Engineer: The target is shikimate kinase, with this sequence: MQSDQVRNIILVGFMASGKSSVARAISRRCHWPRIDADEEIVTRARKPISEIFKDSGEDAFRTLEREVVSDICSETGRIISPGGGSFMDEENRRVMLECGTVFYLSAQPETIHWRITRGNPNAPVRPLLGAGNPLARIKELLAERAPVYSQAHHKVETDGLTSDQVAQAILKICGPGIRQYI

The starting nanobody, numbered sequentially along its chain, is: DVQLVESGGGLVHPGGSLRLSCAASGRTSSIKNMGWFRQAPGKDREFVAAINLEIDYAYYADSVQGRFTISRDNDKNSVYLQMNSLKPEDTAVYYCAASMLEEVELKEEDFAYWGRGTQVTVSS

Backbone model:
């Protein structure tokens, strides 16, 4: 019989949603270790992800990704950051939803666009001819992914919040469901 | 499996322009970033420009910002590098590269597939 205990904290979201920094902030507060699925994939393959694709192809990468997600999710008391597209995979999503509490880190398209461009002081002020419109594409992709992200257990709106404030909100939602594992 | 073929290299005078092309073939639906690296004689390969194909976001090395423009062909699996105001220090072999990672601001080790390169020479 499953209790309302939080077994794992799983952070999902679009690029530039702050998953890594929020995971670090949660870990500092609750003392659960952080697990990055892409780092685990690299460790198992003993090579960078790009070499996995080059040597063995996309299907082999996806197979390894599913194995890693399954193994990470078989333990408890962890803060899990899945790789970029792993929550879009139906099997990975089912495993994550069963093994922990999934938090969707939500941001407005304009916030995501700003976060992507803020580290590049030479970013174009206006799109050039032949250049894309990143904001419009972000809006389209977020709308396309909305049905998948809506399957997360909780949505946390991150606009205007620091990573520490987001971490505090997540831990407040977890409440008495958080406990130290030995 | 992905193949990348560059074209458009050549010899040009300082201040001139060239347009490089890169065509991708094979299993191209998995490509999330495409871009350009270059290697001058006696130097390490360095990043030039890339575009995230998911959000149509271009990013550039500081040394080429404002002079080079990367773009894509929406109907084909091709990217282009328009190089303006060329300088002798832009002389290099230019390599097209592709990545399956969806992030932006990728590093060289994040790119899985590489073309054989095209020579660009900027000389009087």
């Amino acid at each position: 019989m499953q209790s309302d205990q939080v077994r794992n904290i799983i952070l999902v979201g679009f690029m530039a949603s702050g998953k890594s920094s929020v995971a670090r902030a949660i870990s500092r507060r609750c003392h659960w270790p952080r697990i990055d699925a892409d780092e685990e994939i690299v460790t198992r393959a003993r090579k960078p992800i790009s070499e996995i694709f080059k040597d063995s192809g996309e299907d082999a990468f996806r197979t390894l990704e599913r194995e890693v997600v399954s193994d990470i999710c078989s333990e408890t008391g962890r803060i899990i950051s899945p790789g970029g597209g792993s929550f879009m995979d139906e099997e990975n999503r089912r495993v994550m939803l069963e093994c922990g509490t999934v938090f969707y880190l939500s941001a407005q398209p304009e916030t995501i666009h700003w976060r992507i461009t803020r580290g590049n002081p030479n970013a174009p002020v206006r799109p050039l001819l032949g250049a894309g419109n990143p904001l419009a594409r972000i809006k389209e992709l977020l709308a396309e992914r909305a049905p998948v992200y809506s399957q997360a257990h909780h949505k946390v709106e991150t606009d205007g919040l620091t990573s520490d404030q987001v971490a505090q909100a997540i831990l407040k939602i977890c409440g008495p469901g958080i406990r130290q594992y030995i | 499996d992905v193949q990348l073929v560059e074209s458009g290299g050549g010899l040009v005078h300082p201040g001139g322009s060239l347009r490089l092309s890169c065509a991708a073939s094979g299993r191209t639906s998995s490509i999330k970033n495409m871009g350009w690296f270059r290697q001058a004689p006696g130097k390490d390969r360095e990043f030039v420009a890339a575009i995230n194909l998911e959000i149509d976001y271009a990013y550039y090395a500081d040394s080429v910002q404002g002079r080079f423009t990367i773009s894509r062909d929406n109907d084909k699996n091709s990217v282009y590098l328009q190089m303006n105001s060329l300088k002798p220090e832009d002389t290099a072999v230019y390599y097209c590269a592709a990545s399956m990672l969806e992030e932006v601001e990728l590093k060289e080790e994040d790119f899985a597939y590489w073309g054989r390169g095209t020579q660009v020479t900027v000389s009087s």

Analyst: All structures and binding effects here are computed, not measured.

Engineer: Is the candidate with binder edits Asn33 to Asp and Glu102 to Tyr likely to gain or lose affinity?

Analyst: Likely neither, so the start remains the running best. Position 33 in CDR1 makes no lasting contact either way. In CDR3, Tyr102 trades a salt bridge with target Arg145 for contact with target Gly84 and Gly85, suggesting that bridge is dispensable.

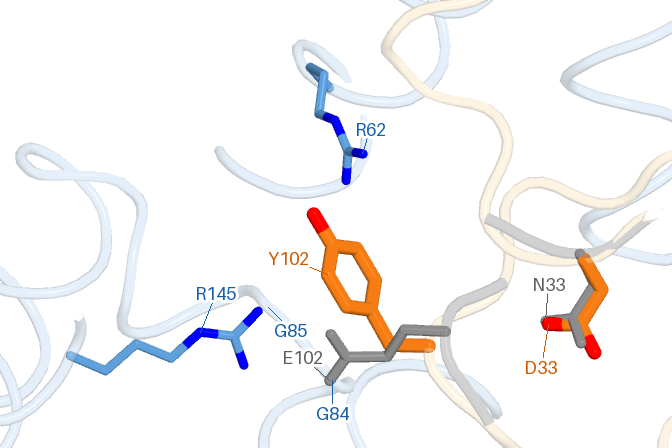
Glu102 to Tyr and Asn33 to Asp with target Gly84, Gly85 and Arg145, showing old side chains in gray, new in orange and target residues in blue. In every panel, a dashed line is a polar contact in that particular model; only those that persist from model to model count as bonds in the text.

Engineer: How would you label Glu54 to Gln with Ile55 to Gln, both in CDR2?

Analyst: A large predicted loss. Glu54 pairs with target Arg145, and Ile55 nestles against target Met15 and Ile138. The glutamines remove both a charge and a hydrophobic contact, and the candidate cannot be placed reliably on the target.

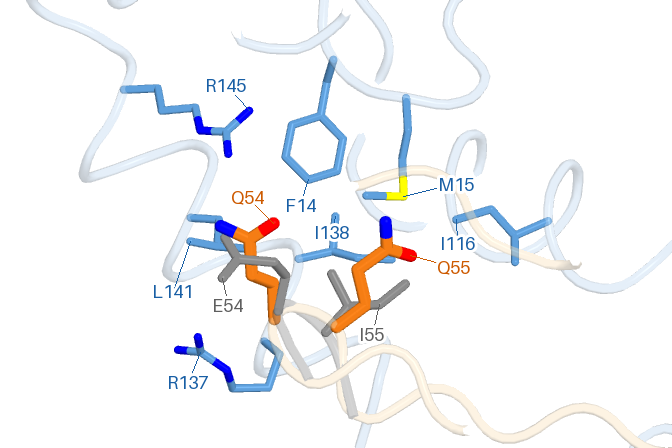
Glu54 to Gln and Ile55 to Gln, overlaid on the earlier pose, with target Met15, Ile138 and Arg145.

Engineer: Does Tyr57 to Leu with Leu101 to Trp outperform the running best?

Analyst: No, they are predicted to perform alike. In CDR2, Leu57 keeps the tyrosine's contacts with target Ile116 and Pro134 but loses Thr117. In CDR3, Trp101 leans on target Ile49, which leucine only grazes. Neither edit is kept.

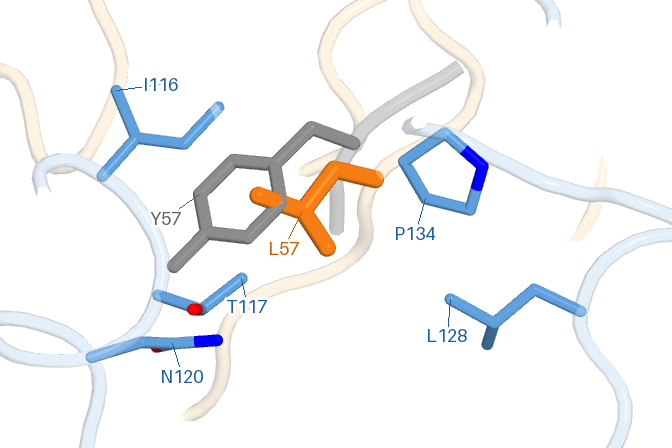
Tyr57 to Leu with target Ile116, Thr117 and Pro134.

Engineer: Is Asn52 to Arg with Ala112 to Ser an upgrade?

Analyst: Yes, a predicted upgrade, and both edits carry forward. In CDR3, Ala112 simply rests against target Ser50, whereas serine hydrogen-bonds to its backbone and contacts target Lys54. Arg52 in CDR2 finds no stable partner, so the serine is the more visible explanation, though it isn't isolated.

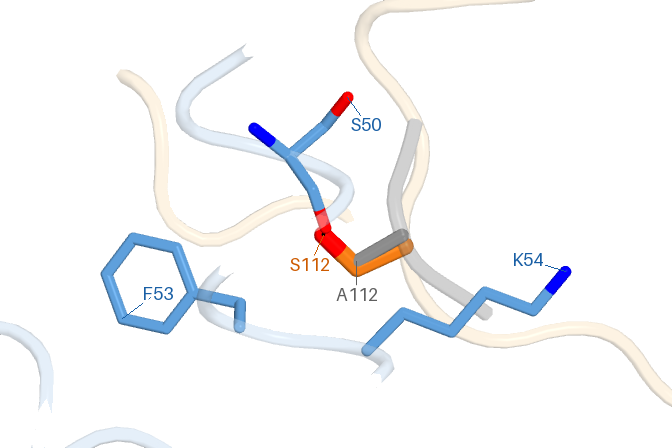
Ala112 to Ser with target Ser50, Phe53 and Lys54.

Engineer: Should Arg52 to Ser with Tyr113 to Asp raise or lower affinity?

Analyst: It likely lowers it sharply. Tyr113 in CDR3 lies against target Phe53 and hydrogen-bonds to its backbone, while the short, charged aspartate does neither. Position 52 stays disengaged, so losing the ring may be the larger cost.

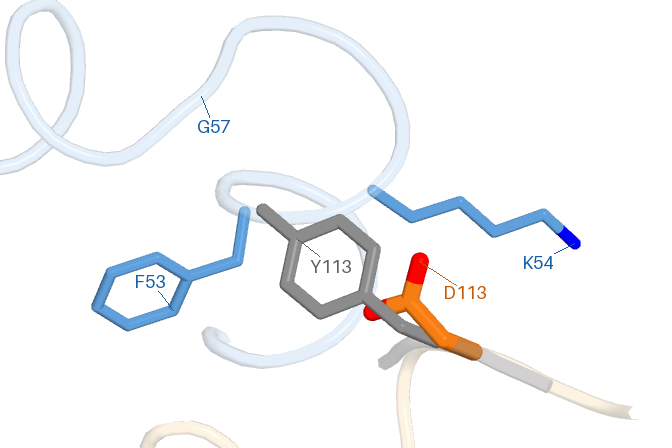
Tyr113 to Asp with target Phe53, Lys54 and Gly57.

Engineer: Gain, loss or neutral for Tyr57 to Leu with Ala58 to Phe?

Analyst: A predicted gain, and the new running best. Leu57 keeps target Pro134 and exchanges Ile116 and Thr117 for Pro127. Unlike the uninvolved alanine, Phe58 covers target Ala131 and Gly132 and forms a backbone hydrogen bond with Leu128. Binder Tyr59 also gains target Arg126 and Pro127. CDR2 apparently settles along this target loop.

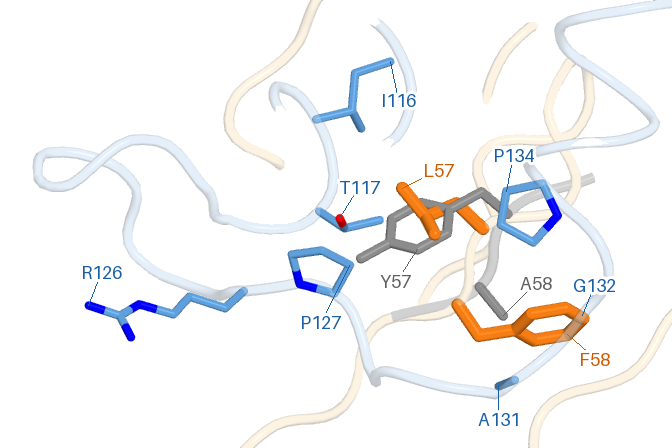
Tyr57 to Leu and Ala58 to Phe with target Pro127, Ala131, Gly132 and Pro134.

Engineer: Does Phe58 to Ala with Ser112 to Ala beat the running best?

Analyst: No, it is predicted to underperform. Ala58 retains the backbone bond to target Leu128 but loses the ring's contacts. Ala112 gives up the hydrogen bond to target Ser50 and the contact with Lys54. Either reversal could contribute.

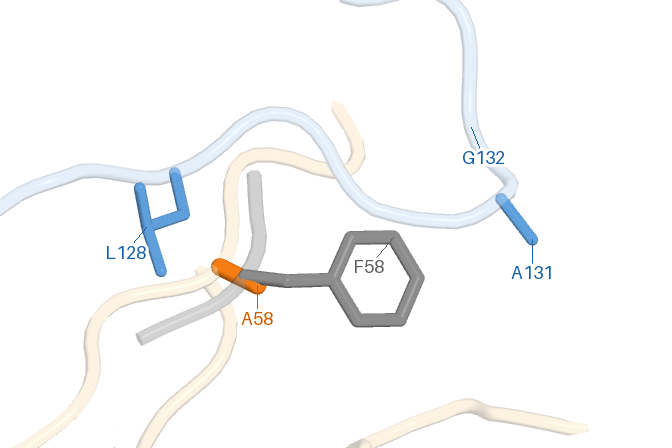
Phe58 to Ala with target Leu128, Ala131 and Gly132.

Engineer: Would Arg27 to Lys with Ile55 to Thr be an upgrade?

Analyst: No, a predicted downgrade. Arg27 in CDR1 forms salt bridges with target Glu58 and Asp59, and lysine keeps only the latter. The smaller, more polar Thr55 merely skims the hydrophobic patch where isoleucine meets target Met15, Ile116 and Ile138.

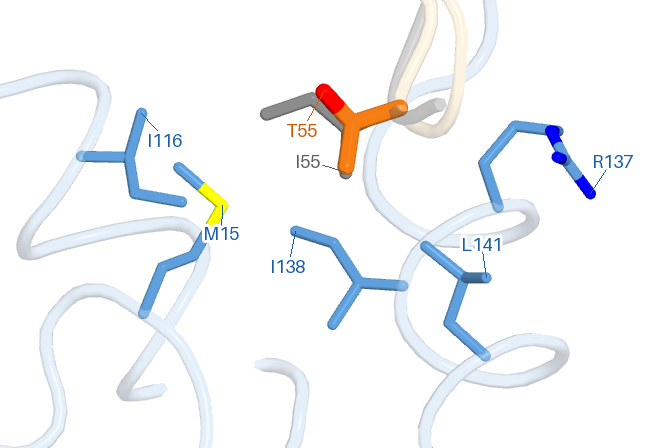
Ile55 to Thr with target Met15, Ile116 and Ile138.

Engineer: What happens to affinity with Met100 to Val and Leu106 to Tyr, both in CDR3?

Analyst: It likely rises, and both edits are kept. Val100 meets target Phe53 as methionine does, and Tyr106 meets target Val125 as leucine does. With the same partners, and mixed changes elsewhere, the contacts don't explain the gain.

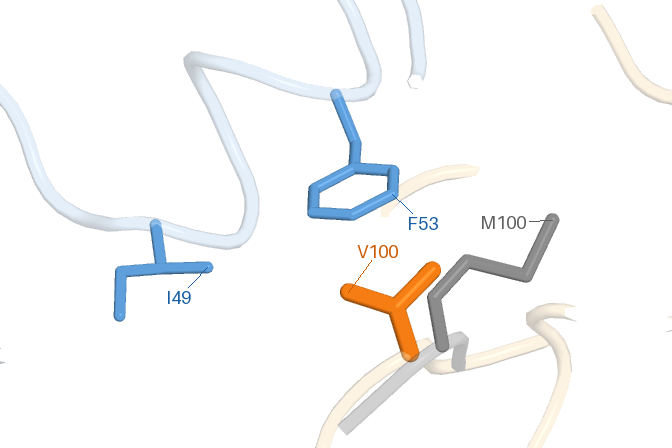
Met100 to Val with target Ile49 and Phe53.

Engineer: What label fits Arg52 to Lys with Glu102 to Trp?

Analyst: Neutral, by prediction, so neither is adopted. Lys52 loses the arginine's faint contact with target Met15 and Ile116. Trp102 sits against Met15 just as glutamate now does, so the extra bulk seems to add little.

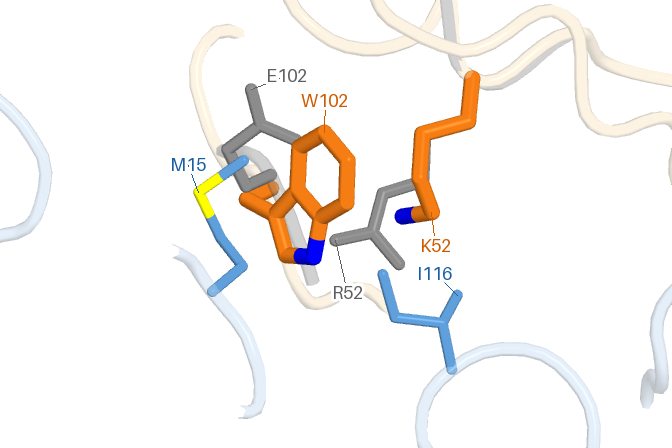
Glu102 to Trp and Arg52 to Lys with target Met15 and Ile116.

Engineer: Does Phe58 to Ala with Val100 to Arg outperform the running best?

Analyst: No, it is predicted to fall far short. Arg100 keeps target Phe53 and adds a salt bridge with target Glu58, but Ala58 loses target Ala131, and binder Tyr59 loses target Arg126. The bridge may not repay the missing ring, or arginine may itself fit poorly.

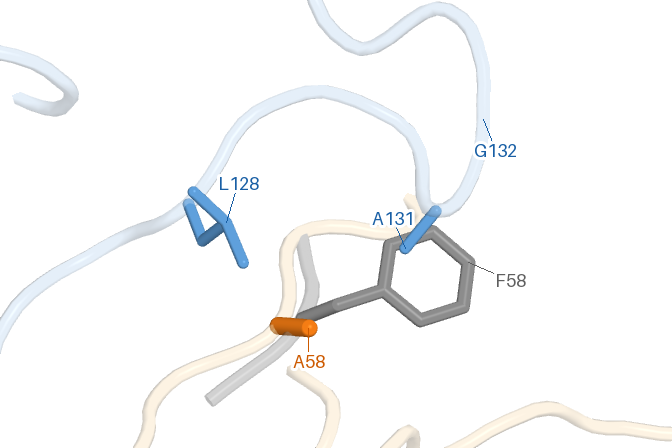
Phe58 to Ala with target Leu128, Ala131 and Gly132.

Engineer: Is Ser30 to Lys with Tyr113 to Trp an upgrade?

Analyst: No, a steep predicted downgrade. Lys30 in CDR1 reaches target Glu58 and Trp113 presses against target Phe53, where the old residues make only light contact. Binder Ser112 loses target Lys54, but the contacts don't account for so large a drop.

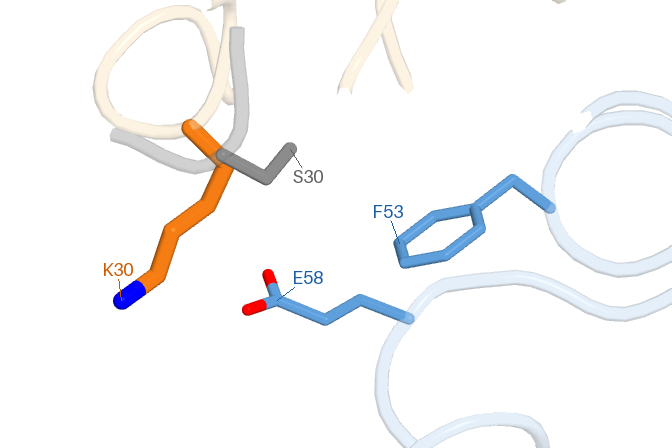
Ser30 to Lys with target Phe53 and Glu58.

Engineer: Is Arg52 to Pro with Glu54 to Asp likely to gain or lose affinity?

Analyst: Likely to lose a great deal, and no dependable binding position emerges. Arg52 only brushes the target, but proline could distort CDR2. The shorter aspartate might also disturb Glu54's bonds to target Arg137 and Arg145.

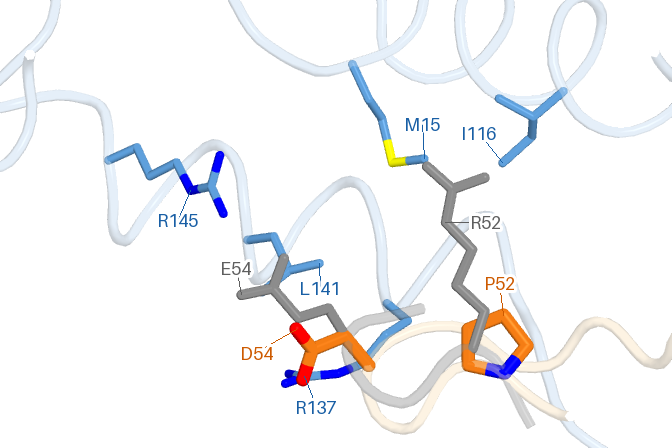
Arg52 to Pro and Glu54 to Asp with target Met15, Arg137 and Arg145.

Engineer: How would you classify Val100 to Ile with Tyr113 to Thr?

Analyst: A large predicted loss. Ile100 preserves the contact with target Phe53, while Thr113 loses the tyrosine's now slight touch there. Binder Ser112 also loses its hydrogen bond to target Ser50, so Tyr113 may help position its neighbor.

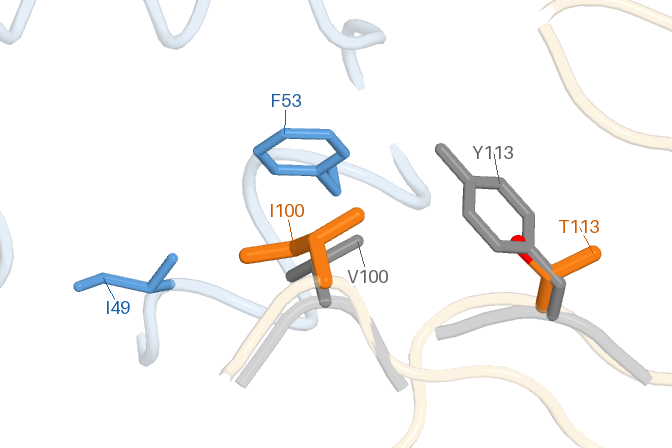
Val100 to Ile and Tyr113 to Thr with target Ile49 and Phe53.

Engineer: Does Ser30 to Thr with Glu54 to Ser do better than the running best?

Analyst: No, they are predicted to perform alike, and the running best stands. Thr30 grazes target Phe53 and Glu58 as serine does. Ser54 drops the salt bridge with target Arg145 but keeps the backbone hydrogen bond to Arg137. Losing that charge therefore probably doesn't explain the double glutamine's result.

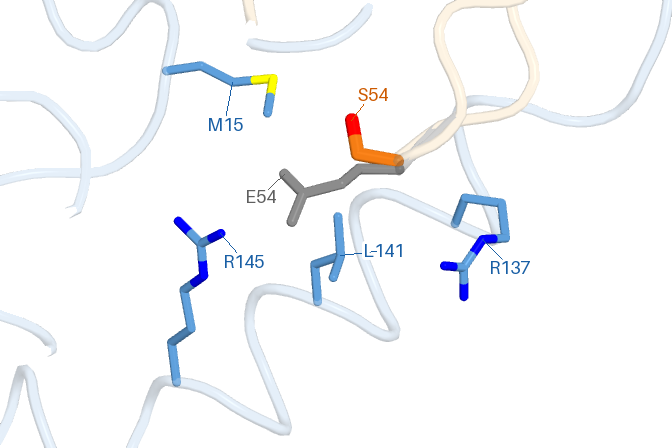
Glu54 to Ser with target Arg137 and Arg145.

Engineer: Is Phe111 to Thr with Tyr113 to Glu an upgrade?

Analyst: No, a predicted downgrade. Thr111 brushes target Ser50, where phenylalanine has no lasting contact, and Glu113 leaves target Phe53. Between them, binder Ser112 loses both its hydrogen bond and target Lys54, suggesting the rings support this stretch of CDR3.

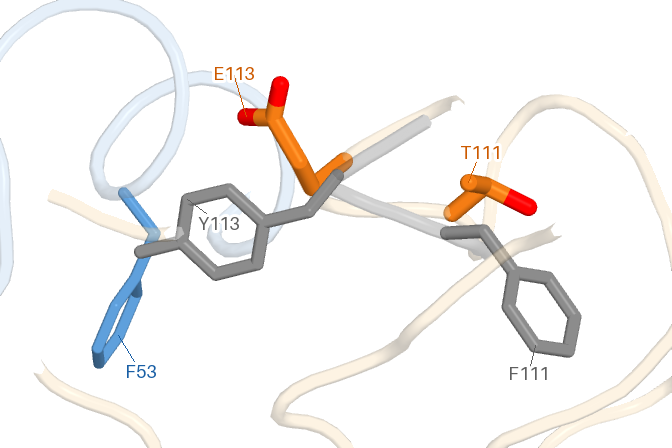
Phe111 to Thr and Tyr113 to Glu with target Phe53.

Engineer: Which design is best overall?

Analyst: The one combining Asn52 to Arg, Tyr57 to Leu, Ala58 to Phe, Met100 to Val, Leu106 to Tyr and Ala112 to Ser. It is predicted to bind far better than the start: DVQLVESGGGLVHPGGSLRLSCAASGRTSSIKNMGWFRQAPGKDREFVAAIRLEIDLFYYADSVQGRFTISRDNDKNSVYLQMNSLKPEDTAVYYCAASVLEEVEYKEEDFSYWGRGTQVTVSS

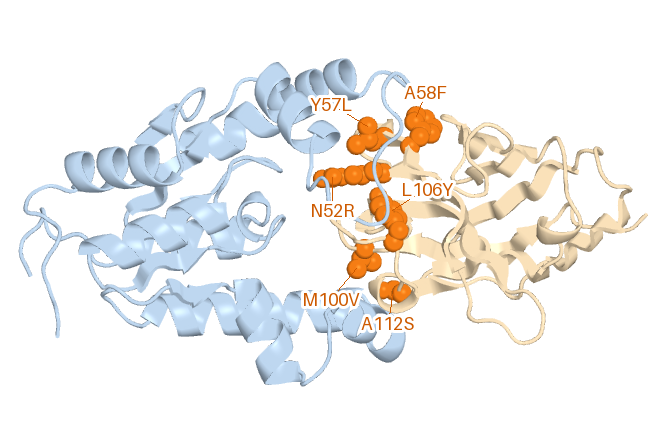
The whole final complex, with the target pale blue, the binder pale orange and changed side chains as orange spheres.

Engineer: What does this target want from a binder?

Analyst: The predictions favor hydrophobic coverage from CDR2: Ile55 against target Met15, Ile116 and Ile138, and Leu57, Phe58 and Tyr59 along the target stretch from Val125 to Pro134. In CDR3, they favor Val100 on target Phe53, Tyr106 on target Val125, and Ser112 hydrogen-bonding to target Ser50. Binder Arg27 suits the target's acidic Glu58 and Asp59, whereas salt bridges to target Arg145 look optional.

Because edits come in pairs, individual effects remain uncertain. Still, the predictions argue against polar residues at binder position 55, proline at 52, shrinking Phe58 and replacing Tyr113, even with a larger ring.